Target: the BLUF domain-containing protein from Sphaerotilaceae, possibly one domain of a longer chain.

Target sequence: MFERLVYVSRAAPGVGARDAYDIVRTAHNRNSQLGLTGALVFVDGHFVQVLEGDAFHLRQRFAVIAADPRHTDVQVREHVAIDERLFPDEWMALRHGDEVPETMRREFVDAAGAAPHHWSAERLLAYVRAACAGAAAPR

Starting nanobody, numbered sequentially along the chain: QVQLVESGGGLVRTGGSLRLSCAASGSTEGLYFTKWYRQAPGLQREWIATIFSNGDTYYASSVEGRFTGSRENEETVYLYLNNLEPEDTAVYYCEVLDILPVELYWGQGTQVTVSS

Backbone model:
Amino acid sequence: MFERLVYVSRAAPGVGARDAYDIVRTAHNRNSQLGLTGALVFVDGHFVQVLEGDAFHLRQRFAVIAADPRHTDVQVREHVAIDERLFPDEWMALRHGDEVPETMRREFVDAAGAAPHHWSAERLLAYVRAACAGAAAPR
Amino acid sequence: QVQLVESGGGLVRTGGSLRLSCAASGSTEGLYFTKWYRQAPGLQREWIATIFSNGDTYYASSVEGRFTGSRENEETVYLYLNNLEPEDTAVYYCEVLDILPVELYWGQGTQVTVSS
Repeated sequence: MFERLVYVSRAAPGVGARDAYDIVRTAHNRNSQLGLTGALVFVDGHFVQVLEGDAFHLRQRFAVIAADPRHTDVQVREHVAIDERLFPDEWMALRHGDEVPETMRREFVDAAGAAPHHWSAERLLAYVRAACAGAAAPR
Repeated sequence: QVQLVESGGGLVRTGGSLRLSCAASGSTEGLYFTKWYRQAPGLQREWIATIFSNGDTYYASSVEGRFTGSRENEETVYLYLNNLEPEDTAVYYCEVLDILPVELYWGQGTQVTVSS
């Protein structure tokens, strides 16, 4: 049975773009071994991640992610069974900084610096999909 | 389905020690880790320790060597705070991950105050 998990978190003090890159490189390697797919957006000190795959492996992988001290305030926004993956060809897409269009980056920060923690799962998922599509196409 | 109760905070002089407790009740079969955080007034919450269900422990550099975490059993984790300094004054929180189902739980916090 396949599942999708969406979470939001805040980067720990001192964590920047270089750390986000290293986090994803490790995740990309592990996700490929476990058949997990997804995407991670890192903007203005916030992470939003989508994970998809087998329920057992997804839950074990999320436990490792949630334990990582490079972020805090981890909140699961969606954890559901799925028939089809949204990111079937991506072990872990990453979008950060200038890879996310400026208008989308402003959406992330304009809500008092805690915007993603207040967004619904639907809005977070749509944002991640748009960020990944925006890096390849303007619209 | 999991309730957390932190305890053991209090007022202590510089150089003193305290033992904090994070006790989980309810459906504890899927518990994977307990994390400790602290938050001083006006500052962001800081991760300080992680204790996994298998007993492995990891610490932030700011507390390594002074703080020790241990798992008493499947439900209870301790954090021993030694050689306390005024900078350790904060509310200490535990966070527990359950993976059956996936849920993150937080305690209400326990105040630690270190006087000079």

The structures here are computed, and so is every reported effect, which rests on how a structure prediction model rates the interface; nothing has been measured.

## E95H/L97Y

What happens when two CDR3 positions of the starting design, the first parent, change together, with E95 becoming histidine and L97 becoming tyrosine? Computed binding goes down sharply, and the parent stays as it is. In the parent, the binder's L97 rests against F62 and A63 of the target, while E95 has no lasting contact. With both changes in place, the model no longer settles on a reliable placement for either residue. Tyrosine is larger and more polar than leucine, so it may suit this greasy patch less well, but the E95H change came along and could share the blame.

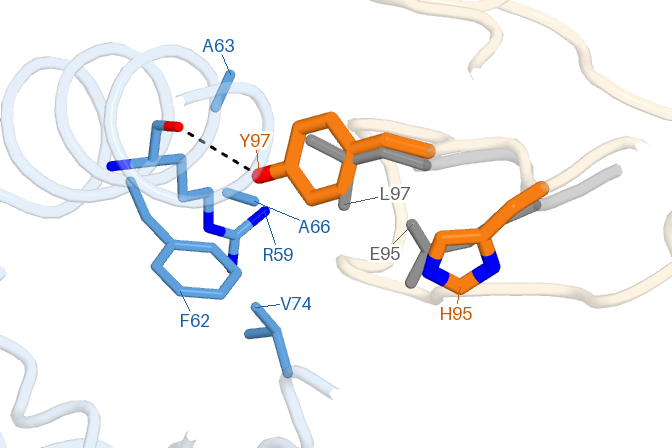
Close-up of L97Y and E95H, with the old side chains in gray, the new ones in orange and target residues R59, F62, A63, A66 and V74 in blue. Only one of the repeated predictions is pictured each time, with dashes for its possible hydrogen bonds; some don't hold up in repeat predictions, and the text doesn't count them.

## Y58E/I99V

Can two positions at the edge of the interface matter, if Y58 in CDR2 becomes glutamate and I99 in CDR3 becomes valine? The pair outperforms the parent in silico, so both changes are carried forward. The contacts say little about why. Y58 touches nothing steadily, and E58 only grazes the target's P69. I99 makes slight contact with R59, Q60 and A63 of the target, and the shorter V99 loses even that. The gain is clear in the ranking but unexplained by the interface, and it belongs to the pair.

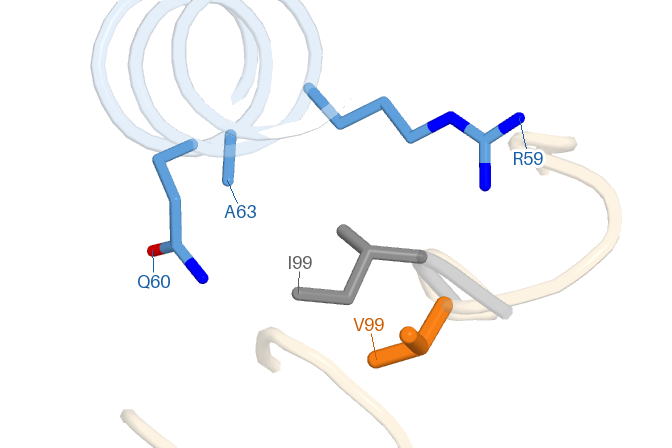
Close-up of I99V beside target residues R59, Q60 and A63.

## F33Y/L104F

How does the new parent respond when F33 in CDR1 gains a hydroxyl as tyrosine and L104 in CDR3 becomes the aromatic phenylalanine? This version ranks far worse, and neither change is kept. In the parent, F33 lies against the target's A66 and A67, and L104 covers V74. The variant has no dependable pose, so its own contacts can't be read. One possibility is that the bulkier ring at 104 fits poorly against V74, but this round alone can't separate the two changes.

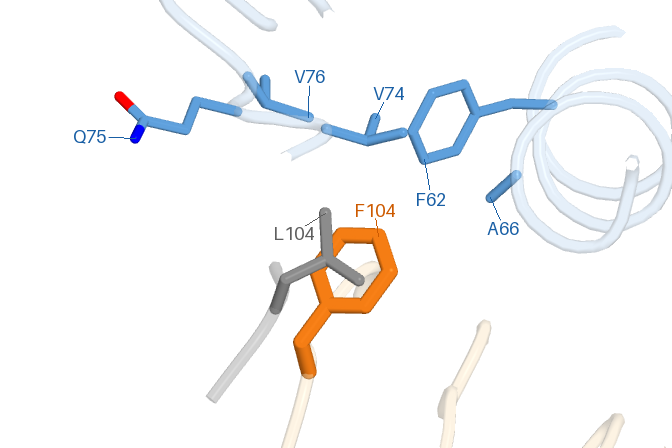
Close-up of L104F with target residues F62, A66, V74, Q75 and V76.

## Y32R/T50R

Would two arginines help, one replacing Y32 in CDR1 and the other T50 in CDR2? They are predicted to impair binding severely, and the parent is retained. Y32 normally sits on the target's A63, and T50 brushes A67. Neither arginine is placed with confidence. Alanine offers a small nonpolar surface and no charge to pair with, which may be why two long, positively charged side chains are a poor exchange here.

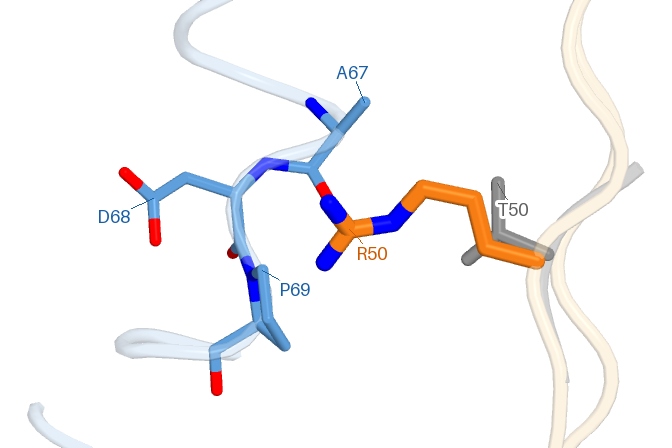
Close-up of T50R, laid onto the earlier design's pose, near target residues A67, D68 and P69.

## Y32S/L100M

What if position 32 instead becomes a small serine, while L100 in CDR3 becomes methionine? Predicted binding is reduced, though less drastically than with the arginine pair, and the parent remains. The variant still has a readable interface. S32 only skims the target's A63, where Y32 had a fuller contact, and M100 touches R59 as lightly as L100 did. V99 even gains a hydrogen bond from its backbone to R59. The lost tyrosine surface is a reasonable suspect, since the new bond doesn't make up the difference, but L100M can't be cleared.

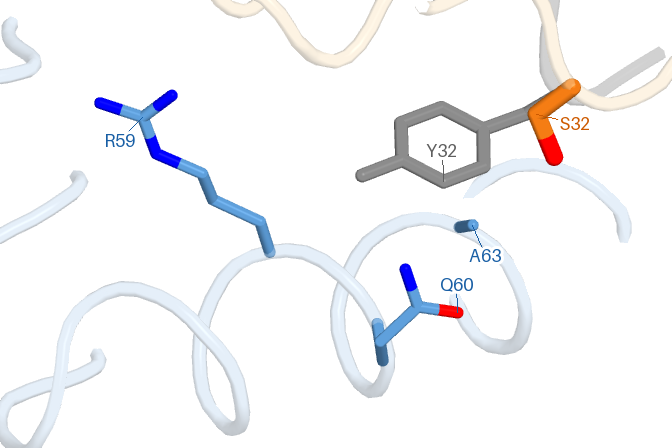
Close-up of Y32S with target residues R59, Q60 and A63.

## F33Y/L104I

Does tyrosine at 33 fare differently when L104 becomes isoleucine, a side chain of the same size but another shape? Computed binding again drops by a wide margin, and the parent holds its place. The parent's F33 contacts with A66 and A67, and its L104 contact with V74, both give way to an uncertain pose. Isoleucine is as greasy as leucine, so lost hydrophobicity is unlikely to be the cause at 104. Its branched shape may be, but F33Y is present here too.

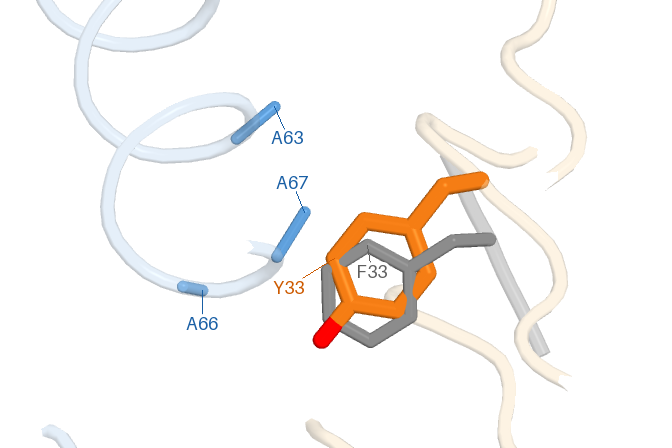
Close-up of F33Y with target residues A63, A66 and A67.

## L97F/L100Y

Can CDR3 take more aromatic surface, with phenylalanine at 97 and tyrosine at 100? The variant ranks worse than the parent, so L97 and L100 stay. The contact list alone would suggest otherwise: F97 keeps the target's F62 and A63 and adds A66, while Y100 makes the same faint contact with R59 as before. More contact evidently isn't enough. Larger rings may be harder to accommodate in this loop, though the contacts don't show where any strain would lie.

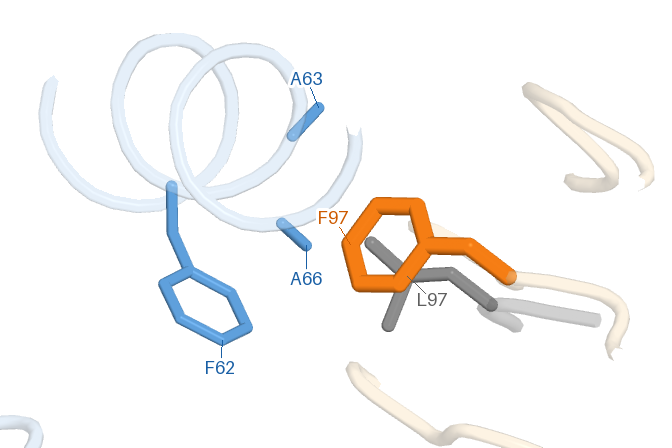
Close-up of L97F with target residues F62, A63 and A66.

## K35N/L100D

What does the interface make of a shorter, uncharged asparagine at K35 in CDR1, together with an acidic aspartate at L100 in CDR3? It underperforms by a large margin in silico, and the parent is unchanged. The side chain of K35 hydrogen-bonds to the backbone of the target's A66 and also lies along A67. Asparagine is polar but much shorter, so it may not reach the same spot. The model gives no trustworthy pose for either new residue, and L100D may contribute to the loss.

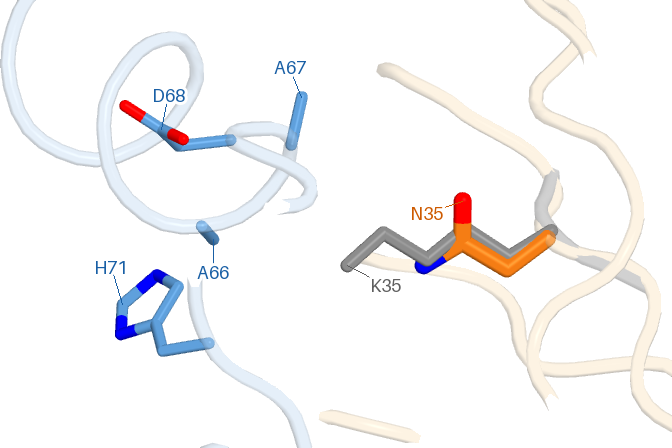
Close-up of K35N, laid onto the earlier design's pose, with target residues A66, A67, D68 and H71.

## F33Y/P101R

How does F33Y behave when its partner is P101R, which puts a long, basic side chain into CDR3? Predicted binding is greatly improved, and both changes join the parent. Y33 keeps the contacts F33 had with the target's A66 and A67, so the added hydroxyl is tolerated here. R101 only grazes H79. The larger differences are next door: V99 now packs against R59 and A63, and the backbone of L100 hydrogen-bonds to R59. Replacing proline may let the loop settle differently, but the credit belongs to the pair. The result also shifts suspicion for the two earlier F33Y failures toward the changes at L104, without proving it, since R101 was absent from both.

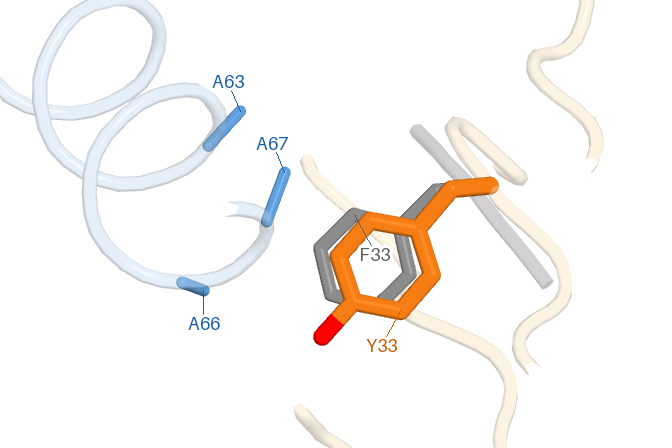
Close-up of F33Y with target residues A63, A66 and A67.

## L100D/V102N

With the improved parent, what do two polar replacements in CDR3 do, aspartate at L100 and asparagine at V102? They are predicted to impair binding heavily, and neither is kept. V102 is a busy contact in this parent, meeting L5, R59, F62 and H79 of the target, while L100 offers its backbone hydrogen bond to R59. Both contacts become unreadable as the pose loses confidence. Asparagine is a polar stand-in for a greasy side chain, which probably costs packing against L5 and F62.

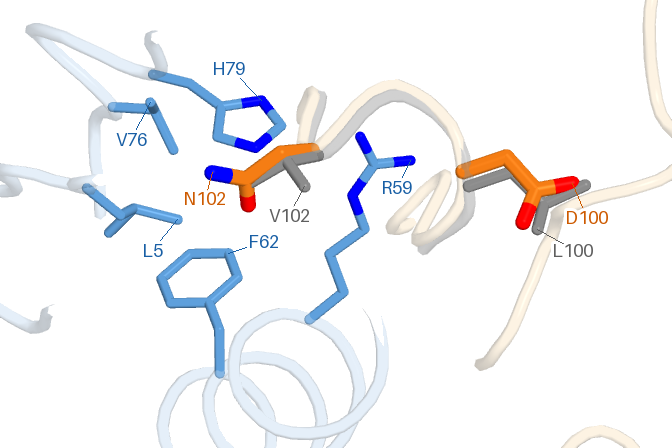
Close-up of V102N and L100D, laid onto the earlier design's pose, with target residues L5, R59, F62, V76 and H79.

## K35H/F52L

Could histidine replace K35 in CDR1 while leucine replaces F52 in CDR2? Computed binding falls steeply, and the parent keeps both original residues. K35 supplies the side-chain hydrogen bond to the backbone of the target's A66, and both K35 and F52 pack on A67. No reliable placement survives the double change. Histidine is shorter than lysine and leucine lacks phenylalanine's flat ring, so support around A67 may weaken from both sides, in shares this round can't divide.

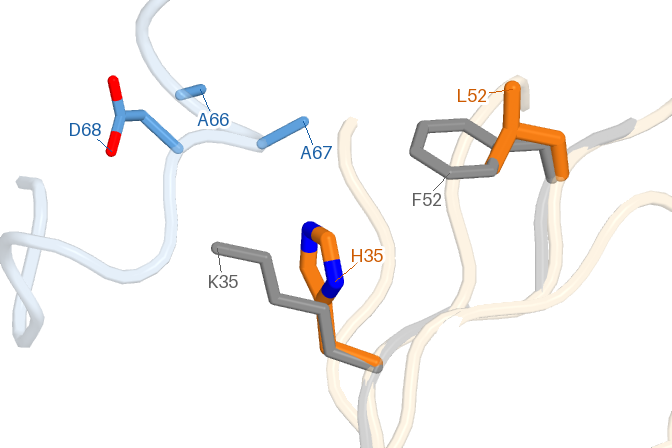
Close-up of K35H and F52L, laid onto the earlier design's pose, with target residues A66, A67 and D68.

## Y33L/L97I

Is greasiness alone enough, if Y33 in CDR1 becomes leucine and L97 in CDR3 becomes isoleucine? The pair ranks far worse than the parent, which carries on unaltered. This time the contacts remain visible. L33 keeps A67 of the target but loses A66, and I97 trades A63 for F62 and A66. L104 picks up F62, while K35 loses its packing on A67 and V99 its packing on R59. Without the aromatic ring at 33, the neighboring contacts may be less well supported, though I97 could equally have caused the rearrangement.

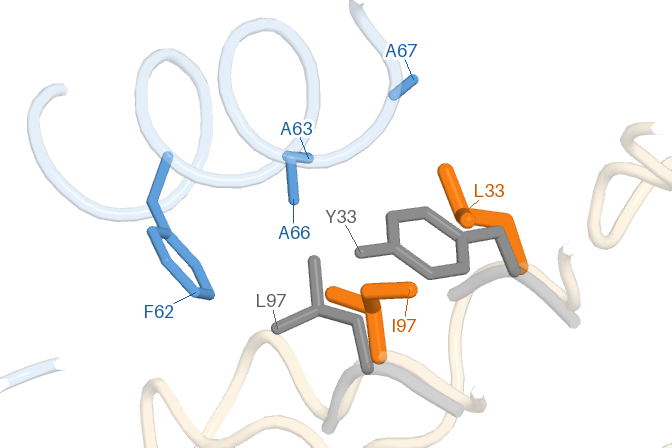
Close-up of L97I and Y33L with target residues F62, A63, A66 and A67.

## Y33D/V102Y

What follows from an acidic aspartate at Y33 in CDR1 and a large tyrosine at V102 in CDR3? Predicted binding is much reduced, and the parent stands. Y33 had covered the target's A66 and A67, and V102 had reached L5, R59, F62 and H79. Neither replacement has a confident position. Aspartate swaps a broad ring for a small charge facing two alanines, a likely mismatch, while tyrosine may be too bulky for the space valine fills.

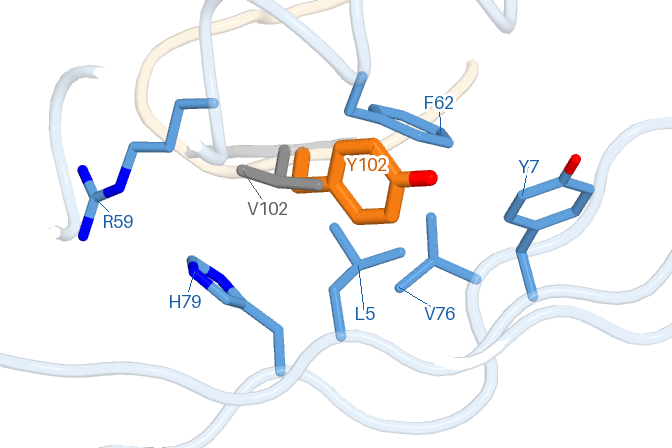
Close-up of V102Y, laid onto the earlier design's pose, with target residues L5, Y7, R59, F62, V76 and H79.

## L97V/L100I

Do gentle swaps within CDR3 pass, with valine at L97 and isoleucine at L100? They don't: this version underperforms the parent by a wide margin in silico, and both leucines stay. I100 preserves the backbone hydrogen bond to the target's R59, so that bond can't account for the loss. V97, however, gives up the packing on A63 and only skims F62. Being shorter than leucine, valine may simply fill less of the space.

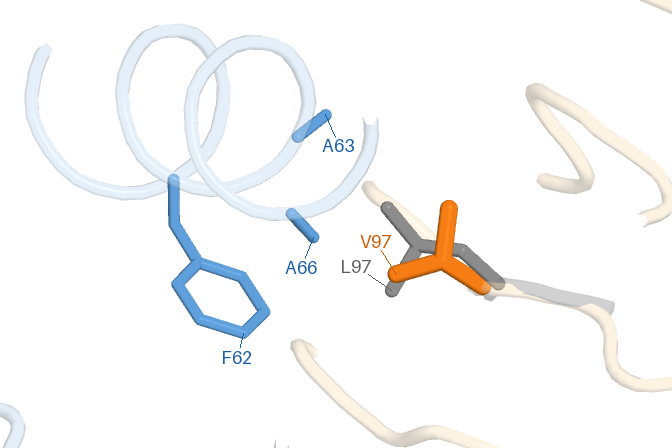
Close-up of L97V with target residues F62, A63 and A66.

## Y33S/K35V

What if CDR1 loses both its ring and its charge, through serine at Y33 and valine at K35? Computed binding drops severely, and the parent is kept. Y33 had packed on the target's A66 and A67, and K35 had joined it at A67 while bonding to the backbone of A66. The model can't place the new pair with confidence. Valine has no polar group to replace lysine's hydrogen bond, and serine is too small to cover what tyrosine did, so either could plausibly hurt.

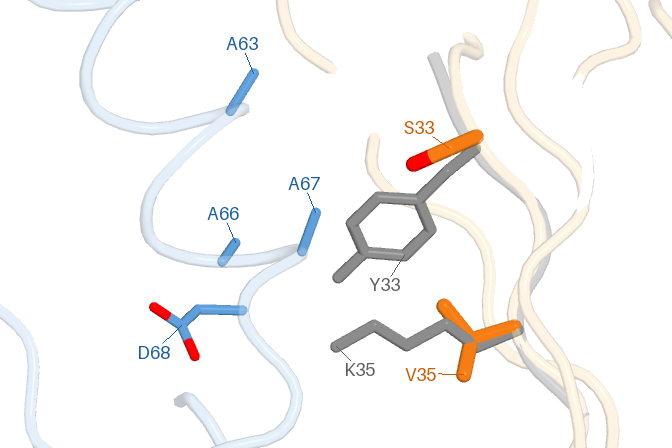
Close-up of K35V and Y33S, laid onto the earlier design's pose, with target residues A63, A66, A67 and D68.

## Where the design ends up

The best design is the parent from the F33Y/P101R round. It carries Y58E, I99V, F33Y and P101R, and ranks far better than the starting nanobody, with a predicted interface of moderate confidence.

Final sequence: QVQLVESGGGLVRTGGSLRLSCAASGSTEGLYYTKWYRQAPGLQREWIATIFSNGDTEYASSVEGRFTGSRENEETVYLYLNNLEPEDTAVYYCEVLDVLRVELYWGQGTQVTVSS

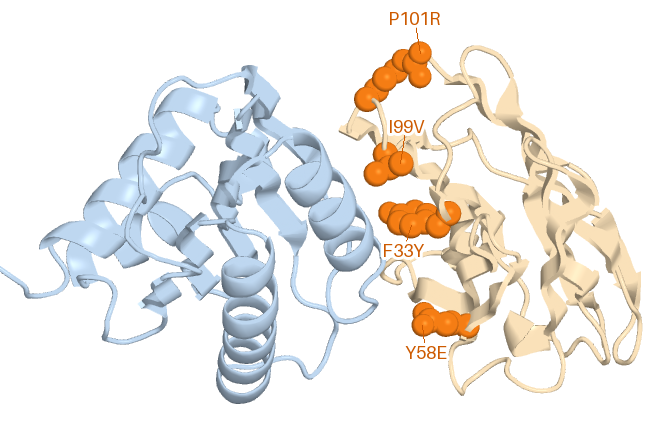
The whole final complex, with the target in pale blue, the binder in pale orange and the side chains that differ from the start shown as orange spheres.

## What this target wants from a binder

The predictions favor a snug, mostly nonpolar surface over the target's F62, A63, A66 and A67, with a few well-placed polar contacts. In CDR1, position 33 wants an aromatic ring: phenylalanine and tyrosine both serve, while leucine, aspartate and serine all appear in losing pairs. Tyrosine suits position 32, where serine and arginine each came with a loss. Lysine looks valuable at 35, because asparagine, histidine and valine all coincide with large drops, though never alone. F52 in CDR2 adds packing on A67, and its one replacement, leucine, was tested only alongside K35H.

In CDR3, leucine is the safest choice at 97, since tyrosine, phenylalanine, isoleucine and valine all fell short in pairs. Leucine at 104 and valine at 102 also look well matched to their surroundings. L100 is best left alone, even though its bond to R59 comes from the backbone, as every pair that altered it lost. V99 and R101 belong to the best design, but their separate contributions are unknown, as is that of E58.

What to avoid, then, is charge or small polar groups where the binder meets the alanines, and extra bulk in CDR3 on the assumption that more contact means stronger predicted binding. Nearly every lesson comes from paired changes, so single changes at 33, 35, 97 and 104 would be the most useful next test.